# Fitting a nanobody to a bacterial DUF433 protein

A tyrosine on one helix of the target, a bacterial DUF433 domain-containing protein, offers a binder both a ring to lean on and a hydroxyl for hydrogen bonding. Nearby strands and loops complete the site. All structures and effects described here are computed, with each comparison resting on a predicted interface and none on an experiment.

Target sequence: MIITQASEKIPLREDQDGVVRVGETRVTLDTIVSAFNLGATPEEIVQQYPTVSLSDVYYVVGYYLRRPAEVESYLQRRQKLATDLRGQNERRFDPTGVRERLISRQQNGSR

Starting nanobody: QVQLVESGGGLVQAGGSLRLSCAASGRTRHFASMAWFRQAPGKEREFVAAVDLLGGTEYADSVKGRFTISRDNAKNTVFLQMNSLKPEDTAVYYCAAANDWYPYNDESDYDYWGQGTQVTVSS

Modelled complex:
């Protein structure tokens, strides 16, 4: 008897904030793609992010390699939103001056 | 309650163009996949095109190069631009949407379906 297998879903989901994550984990599409582009193998990625299965990492890399423009456009939108939010927070939020003093110490301490 | 409503169908001469639209209501989150299927009289419903949340697309071989699927996530709307239409493109066109990302061409993967819009291509 041949058993018909159900379709296997792609292990990506969008959370309530519009962030695309891998499987049932908090690991983002951004994280996997960044690590891959820096030369990490899927095996190395799972070692760093052990909540993600190896099969899911291979699926995500395959998705990216098949649709690089779409994924890179998503990542650019993510980076622009993060930059915009960081700029707004730095200008608007400092009711006691604490954050501003911490930022100054970080800048003076290294870079 | 999710509802999908197609529009833009009609009668067109061979070689002509039509643009179908499908608007979704009753949902605040984006669908992971949206697609078009079609059914000609006496035939099984067949896959036409799909687009995922990030804009990745798949097409049936019979429409590649002539049809373009796209989506507007802000309006939960999917479009099908149909160029170089042929009489064999005559069918009822159905919009479909899915909560999860699946391979695009299996109608059993789609959770929501529209009522369909007639496209008729005359010689």
């Amino acid at each position: 008897m041949i058993i018909t297998q159900a379709s296997e879903k792609i292990p990506l989901r969008e959370d309530q904030d519009g962030v695309v994550r891998v499987g049932e984990t908090r690991v983002t599409l951004d994280t996997i793609v960044s690590a891959f582009n820096l030369g990490a193998t899927p095996e190395e990625i799972v070692q760093q992010y052990p909540t993600v299965s190896l099969s899911d990492v291979y699926y995500v890399v395959g998705y990216y390699l098949r649709r690089p423009a779409e994924v890179e456009s998503y990542l650019q939108r993510r980076q622009k939103l993060a930059t915009d939010l960081r700029g707004q927070n730095e200008r608007r939020f400092d009711p006691t001056g604490v954050r501003e003093r911490l930022i100054s110490r970080q800048q003076n301490g290294s870079r | 309650q999710v509802q999908l409503v197609e529009s833009g169908g009609g009668l067109v001469q061979a070689g002509g163009s039509l643009r179908l639209s499908c608007a979704a209501s009753g949902r605040t989150r984006h669908f992971a996949s949206m697609a078009w299927f079609r059914q000609a009289p006496g035939k099984e419903r067949e896959f036409v095109a799909a687009v995922d949340l990030l804009g990745g697309t798949e097409y049936a071989d019979s429409v590649k190069g002539r049809f373009t699927i796209s989506r507007d996530n802000a309006k939960n709307t999917v479009f099908l631009q149909m160029n170089s239409l042929k009489p064999e493109d005559t069918a009822v066109y159905y919009c479909a949407a899915a909560n999860d990302w699946y391979p695009y061409n299996d109608e059993s993967d789609y959770d929501y379906w529209g009522q369909g819009t007639q496209v008729t291509v005359s010689s």

Residues are numbered sequentially along each chain, not by an antibody scheme. Of the nanobody's three binding loops, CDR1 starts beside target E14, CDR2 covers the tyrosine, Y63, and CDR3 follows the target loop from S7 to I10.

## Around the edges of the site

Binder G55, in CDR2, grazes E70 on a target helix. What happens when G55T gives it a branched side chain?

Result: The design comes out far behind the start in the prediction, with no reliable placement on the target. Glycine may be needed for its small size or its backbone freedom, and it stays.

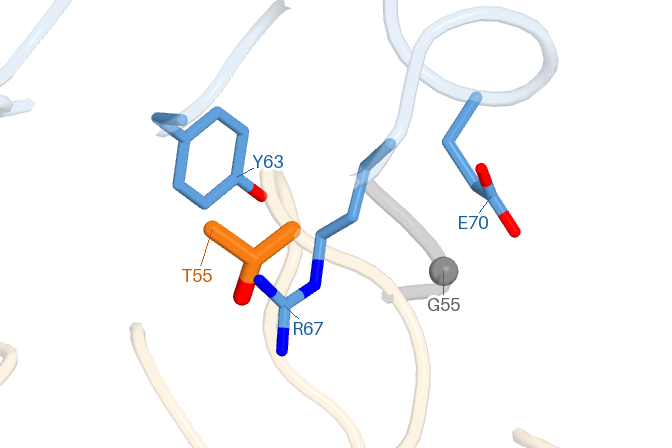
G55T is laid onto the earlier pose, with the old residue gray, the new one orange, and target Y63, R67 and E70 blue. Throughout, dashed lines are the polar contacts of just the one model drawn; the text counts only contacts that most of the models share.

In CDR3, binder N99 has no lasting target contact and D106 just brushes target S7. How do N99D and D106N fare together?

Result: The pair comes out ahead and gives the best design so far. Binder N106 hydrogen-bonds to target S7, binder Y104 settles against target R67, and D99 remains without a steady partner. The amide's ability to donate a hydrogen bond may help, but neither replacement is tested alone.

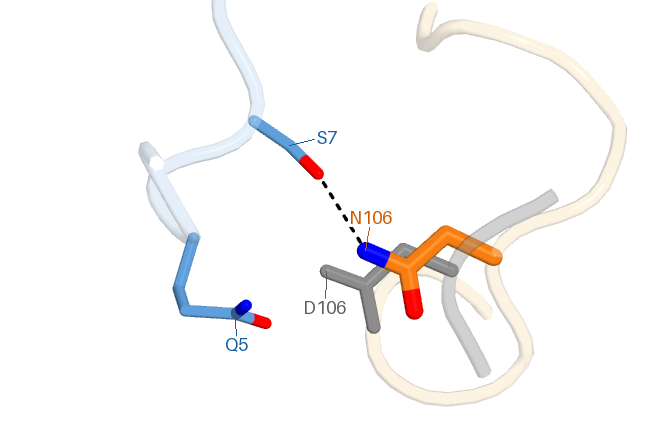
D106N is shown with target Q5 and S7.

Binder R29 in CDR1 skims target Q16, while G56 in CDR2 skims target R67 and E70. What follows from R29S with G56H?

Result: The prediction puts this design far behind the best design so far and cannot dock it with confidence. Histidine may crowd the CDR2 turn, although losing the arginine could also matter.

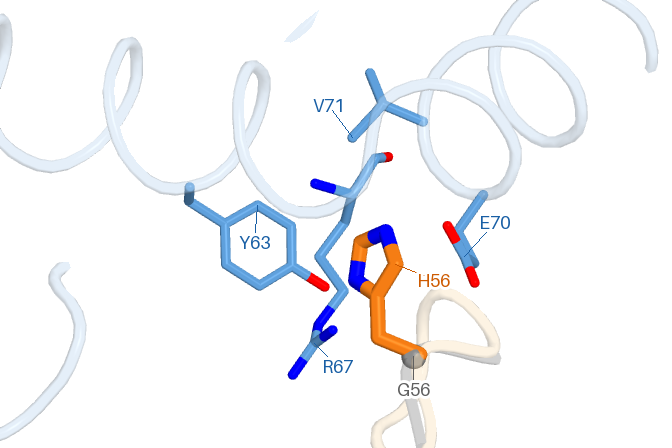
G56H is overlaid on the earlier pose near target Y63, R67, E70 and V71.

Binder P103, in CDR3, makes glancing contact with target E8. What does the more flexible serine of P103S do?

Result: The design comes out about level, so proline stays. S103 forms two hydrogen bonds with the E8 backbone, one through its own backbone. Binder W101 trades target V20 for Y63, and binder Y104 trades target R67 for Q5, so gains and losses may cancel.

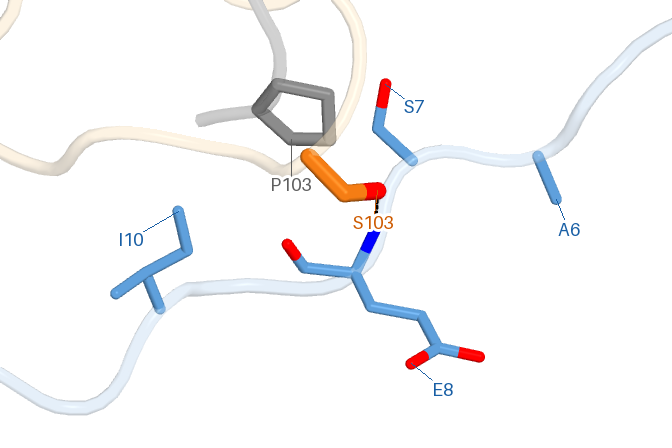
P103S appears beside target A6, S7, E8 and I10.

## The helix tyrosine and the CDR3 flank

Binder D52, in CDR2, hydrogen-bonds to target Y63. How does a large aromatic ring do here, in D52W?

Result: It falls far behind, and the model finds no dependable pose. Tryptophan probably cannot replace a compact carboxylate as an acceptor for the tyrosine hydroxyl.

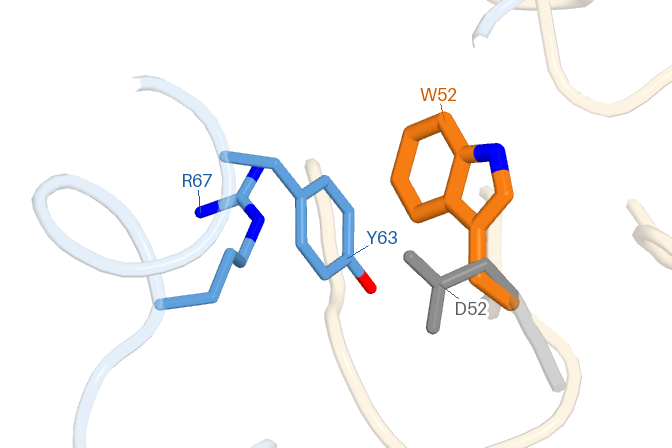
D52W is placed on the earlier pose beside target Y63 and R67.

Binder D52 bonds to target Y63, and binder N106 to target S7. What if D52T introduces a small hydroxyl side chain while N106D restores the starting aspartate?

Result: This design also lands far behind, its placement uncertain. Since the starting nanobody accommodates D106, the lost carboxylate at position 52 is the likelier cause, though the two effects are not separated.

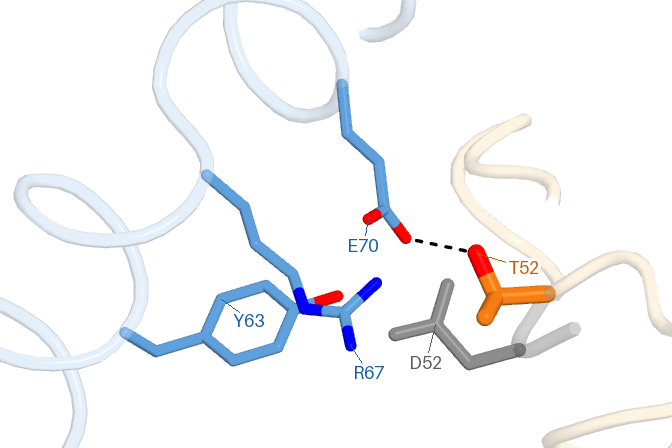
D52T is shown with target Y63, R67 and E70.

Binder S108, in CDR3, has no steady partner on the target. Does adding a negative charge through S108E matter?

Result: The prediction is essentially unchanged, and serine is retained. Glutamate finds no lasting contact either, which probably explains the tie.

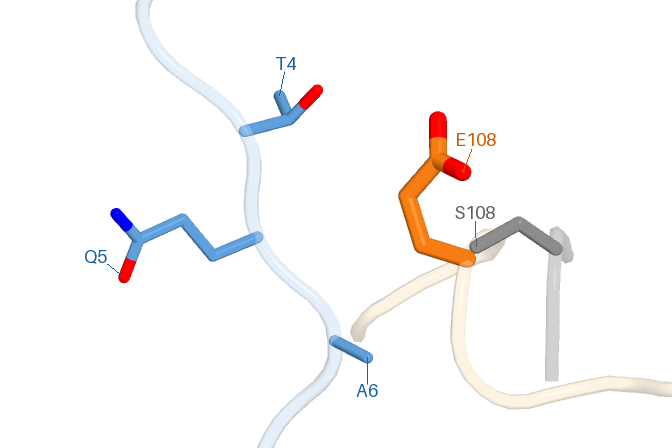
S108E appears with target T4, Q5 and A6.

D52Y exchanges the binder aspartate that bonds to target Y63 for a ring bearing a hydroxyl. How does tyrosine fare opposite tyrosine?

Result: It comes out far behind, without a convincing pose. Tryptophan, threonine and tyrosine differ in size but all remove the carboxylate, suggesting that this position needs aspartate's chemistry as well as its compactness.

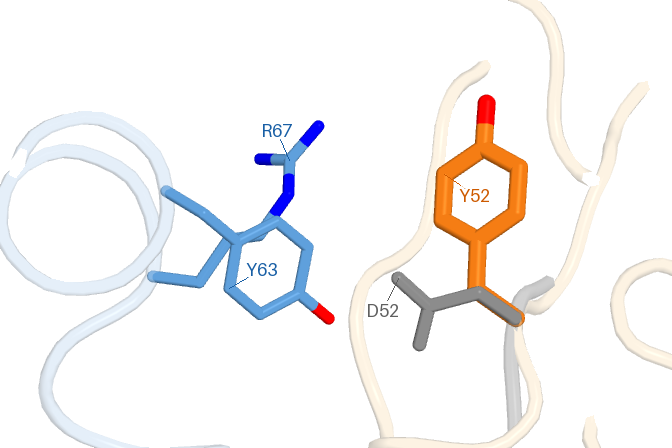
D52Y is overlaid on the earlier pose near target Y63 and R67.

## The target's N-terminal loop and strands

Binder Y102, in CDR3, lies across target S7, E8 and K9. What does the smaller ring of Y102H change?

Result: The design comes out behind and is set aside. H102 rests only on K9. Binder W101 shifts from target V20 to Y63, and binder Y104 loses its packing against target R67. Histidine seems too small to cover this stretch of loop.

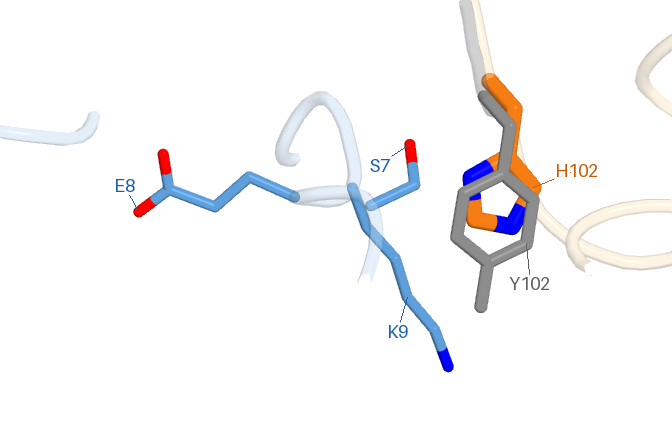
Y102H is shown against target S7, E8 and K9.

Binder L53, in CDR2, rests against E14 on a target strand. How does L53F, still hydrophobic but larger, compare?

Result: Phenylalanine leaves the design far behind, with no trustworthy docking. A rigid ring may not fit the space that leucine occupies.

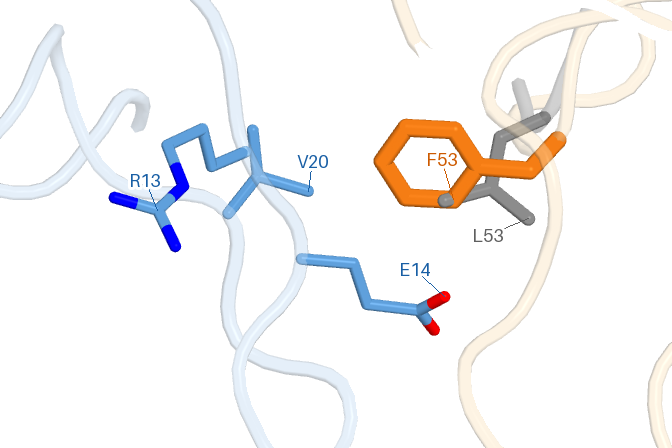
L53F appears with target R13, E14 and V20.

Binder H30, in CDR1, hydrogen-bonds to target E14, and binder G55 lightly touches target E70. What comes of combining H30Y and G55R?

Result: The combination trails far behind, and no clear pose emerges. Arginine might seem a match for E70, but G55T already suggests that this glycine is hard to replace. The share due to H30Y is unknown.

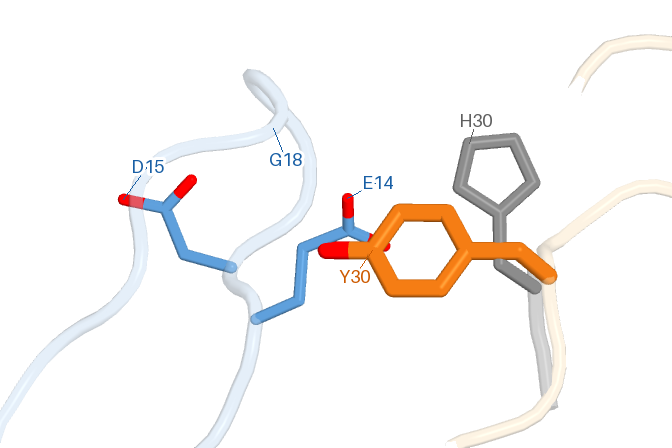
H30Y is laid onto the earlier pose beside target E14, D15 and G18.

Binder S33, in CDR1, makes no persistent contact with the target. What is the effect of the hydrophobic replacement S33I?

Result: It comes out ahead in the prediction, joining N99D and D106N in the best design so far. I33 has no steady target contact either, and binder W101 loses its packing on target V20, so the contacts do not explain the gain. Isoleucine might support the binding loops from within.

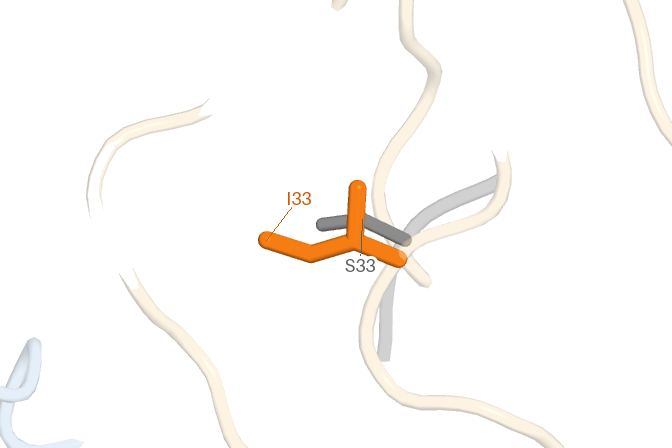
S33I is shown with no target residue near enough to draw.

## The hydrophobic patch and its neighboring loop

Binder L54, in CDR2, nestles against target Y63 and Y74, while binder Y102 spans target S7 to K9. How do the branched replacements L54I and Y102V perform together?

Result: They finish far behind. I54 keeps both tyrosines and adds target V20 and V71, but V102 only grazes K9. Binder W101 and P103 gain packing on target R13 and S7 respectively, and binder Y104 hydrogen-bonds to target R67. Lost loop coverage may outweigh these additions, in line with Y102H, although L54I could contribute.

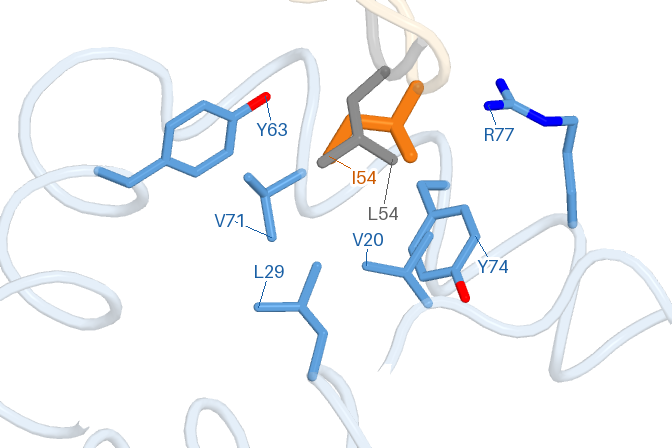
L54I is shown among target V20, L29, Y63, V71, Y74 and R77.

Binder L53 leans on target E14, and binder G55 brushes target E70. What happens when L53T and G55F move bulk along CDR2?

Result: Far behind in the prediction, this design has no settled pose. Every replacement of G55 has accompanied such a loss, which points to the glycine, though trimming L53 may also hurt.

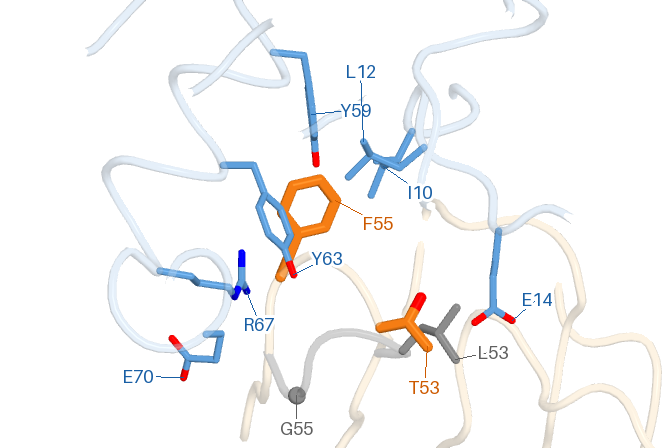
G55F and L53T are overlaid on the earlier pose, with target residues including L12, E14, Y63 and E70.

Binder W101, in CDR3, forms a backbone-to-backbone hydrogen bond with target I10 and presses against I10 and L12. What does W101L do?

Result: The design drops far behind and cannot be placed reliably. Leucine has the same backbone groups, so the broad indole surface is probably what holds this segment against the target.

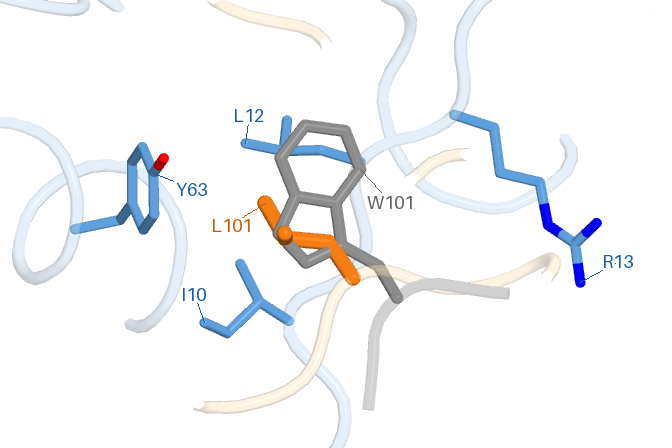
W101L appears with target I10, L12, R13 and Y63.

With I33 in place, binder P103 now sits against target I10. How does P103S fare in this setting?

Result: It comes out far ahead and is kept. S103 itself has no steady target contact. Binder L53 moves from target E14 to R13 and V20, binder L54 gains target L29, and binder N106 loses its bond to target S7. A more flexible CDR3 may let the leucines seat more deeply. Only S33I distinguishes this design from the earlier P103S design, suggesting that the two replacements cooperate.

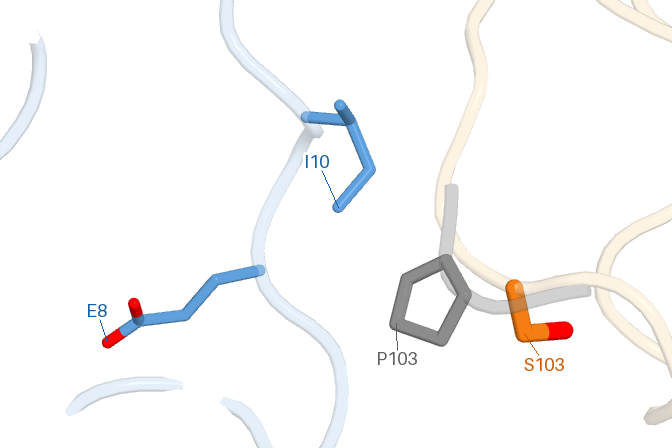
P103S is shown beside target E8 and I10.

## The whole interface

The overall best design carries S33I, N99D, P103S and D106N. It comes out far ahead of the start in the prediction, with a confidently modelled interface.

Final sequence: QVQLVESGGGLVQAGGSLRLSCAASGRTRHFAIMAWFRQAPGKEREFVAAVDLLGGTEYADSVKGRFTISRDNAKNTVFLQMNSLKPEDTAVYYCAAADDWYSYNNESDYDYWGQGTQVTVSS

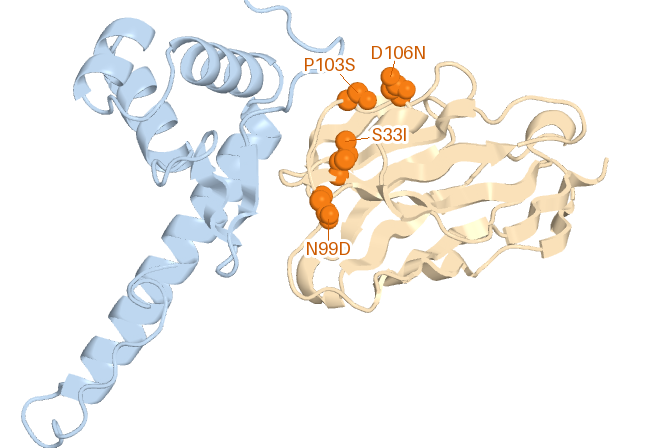
The final complex shows the target in pale blue and the binder in pale orange, with side chains that differ from the start as orange spheres.

Around target Y63, the predictions favor an aspartate at binder position 52 for hydrogen bonding, followed by two leucines: L53 against target R13 and V20, and L54 against target L29, Y63 and Y74. Along the target's N-terminal loop they favor large aromatics, with binder W101 pairing with the I10 backbone and touching I10, L12 and Y63, and binder Y102 covering S7 to K9.

Polar contacts surround this core, though none is tested in isolation. Binder H30 bonds to target E14 and binder D109 to target S7. Binder D100 and E58 form salt bridges with target K9 and R67 respectively, and R67 also bonds to binder Y104 and the T57 backbone.

Away from direct contact, the predictions favor isoleucine at binder position 33 together with serine at 103. They argue against replacing D52 or G55, putting a ring at 53, shrinking W101 or Y102 and, less certainly, adding bulk at G56.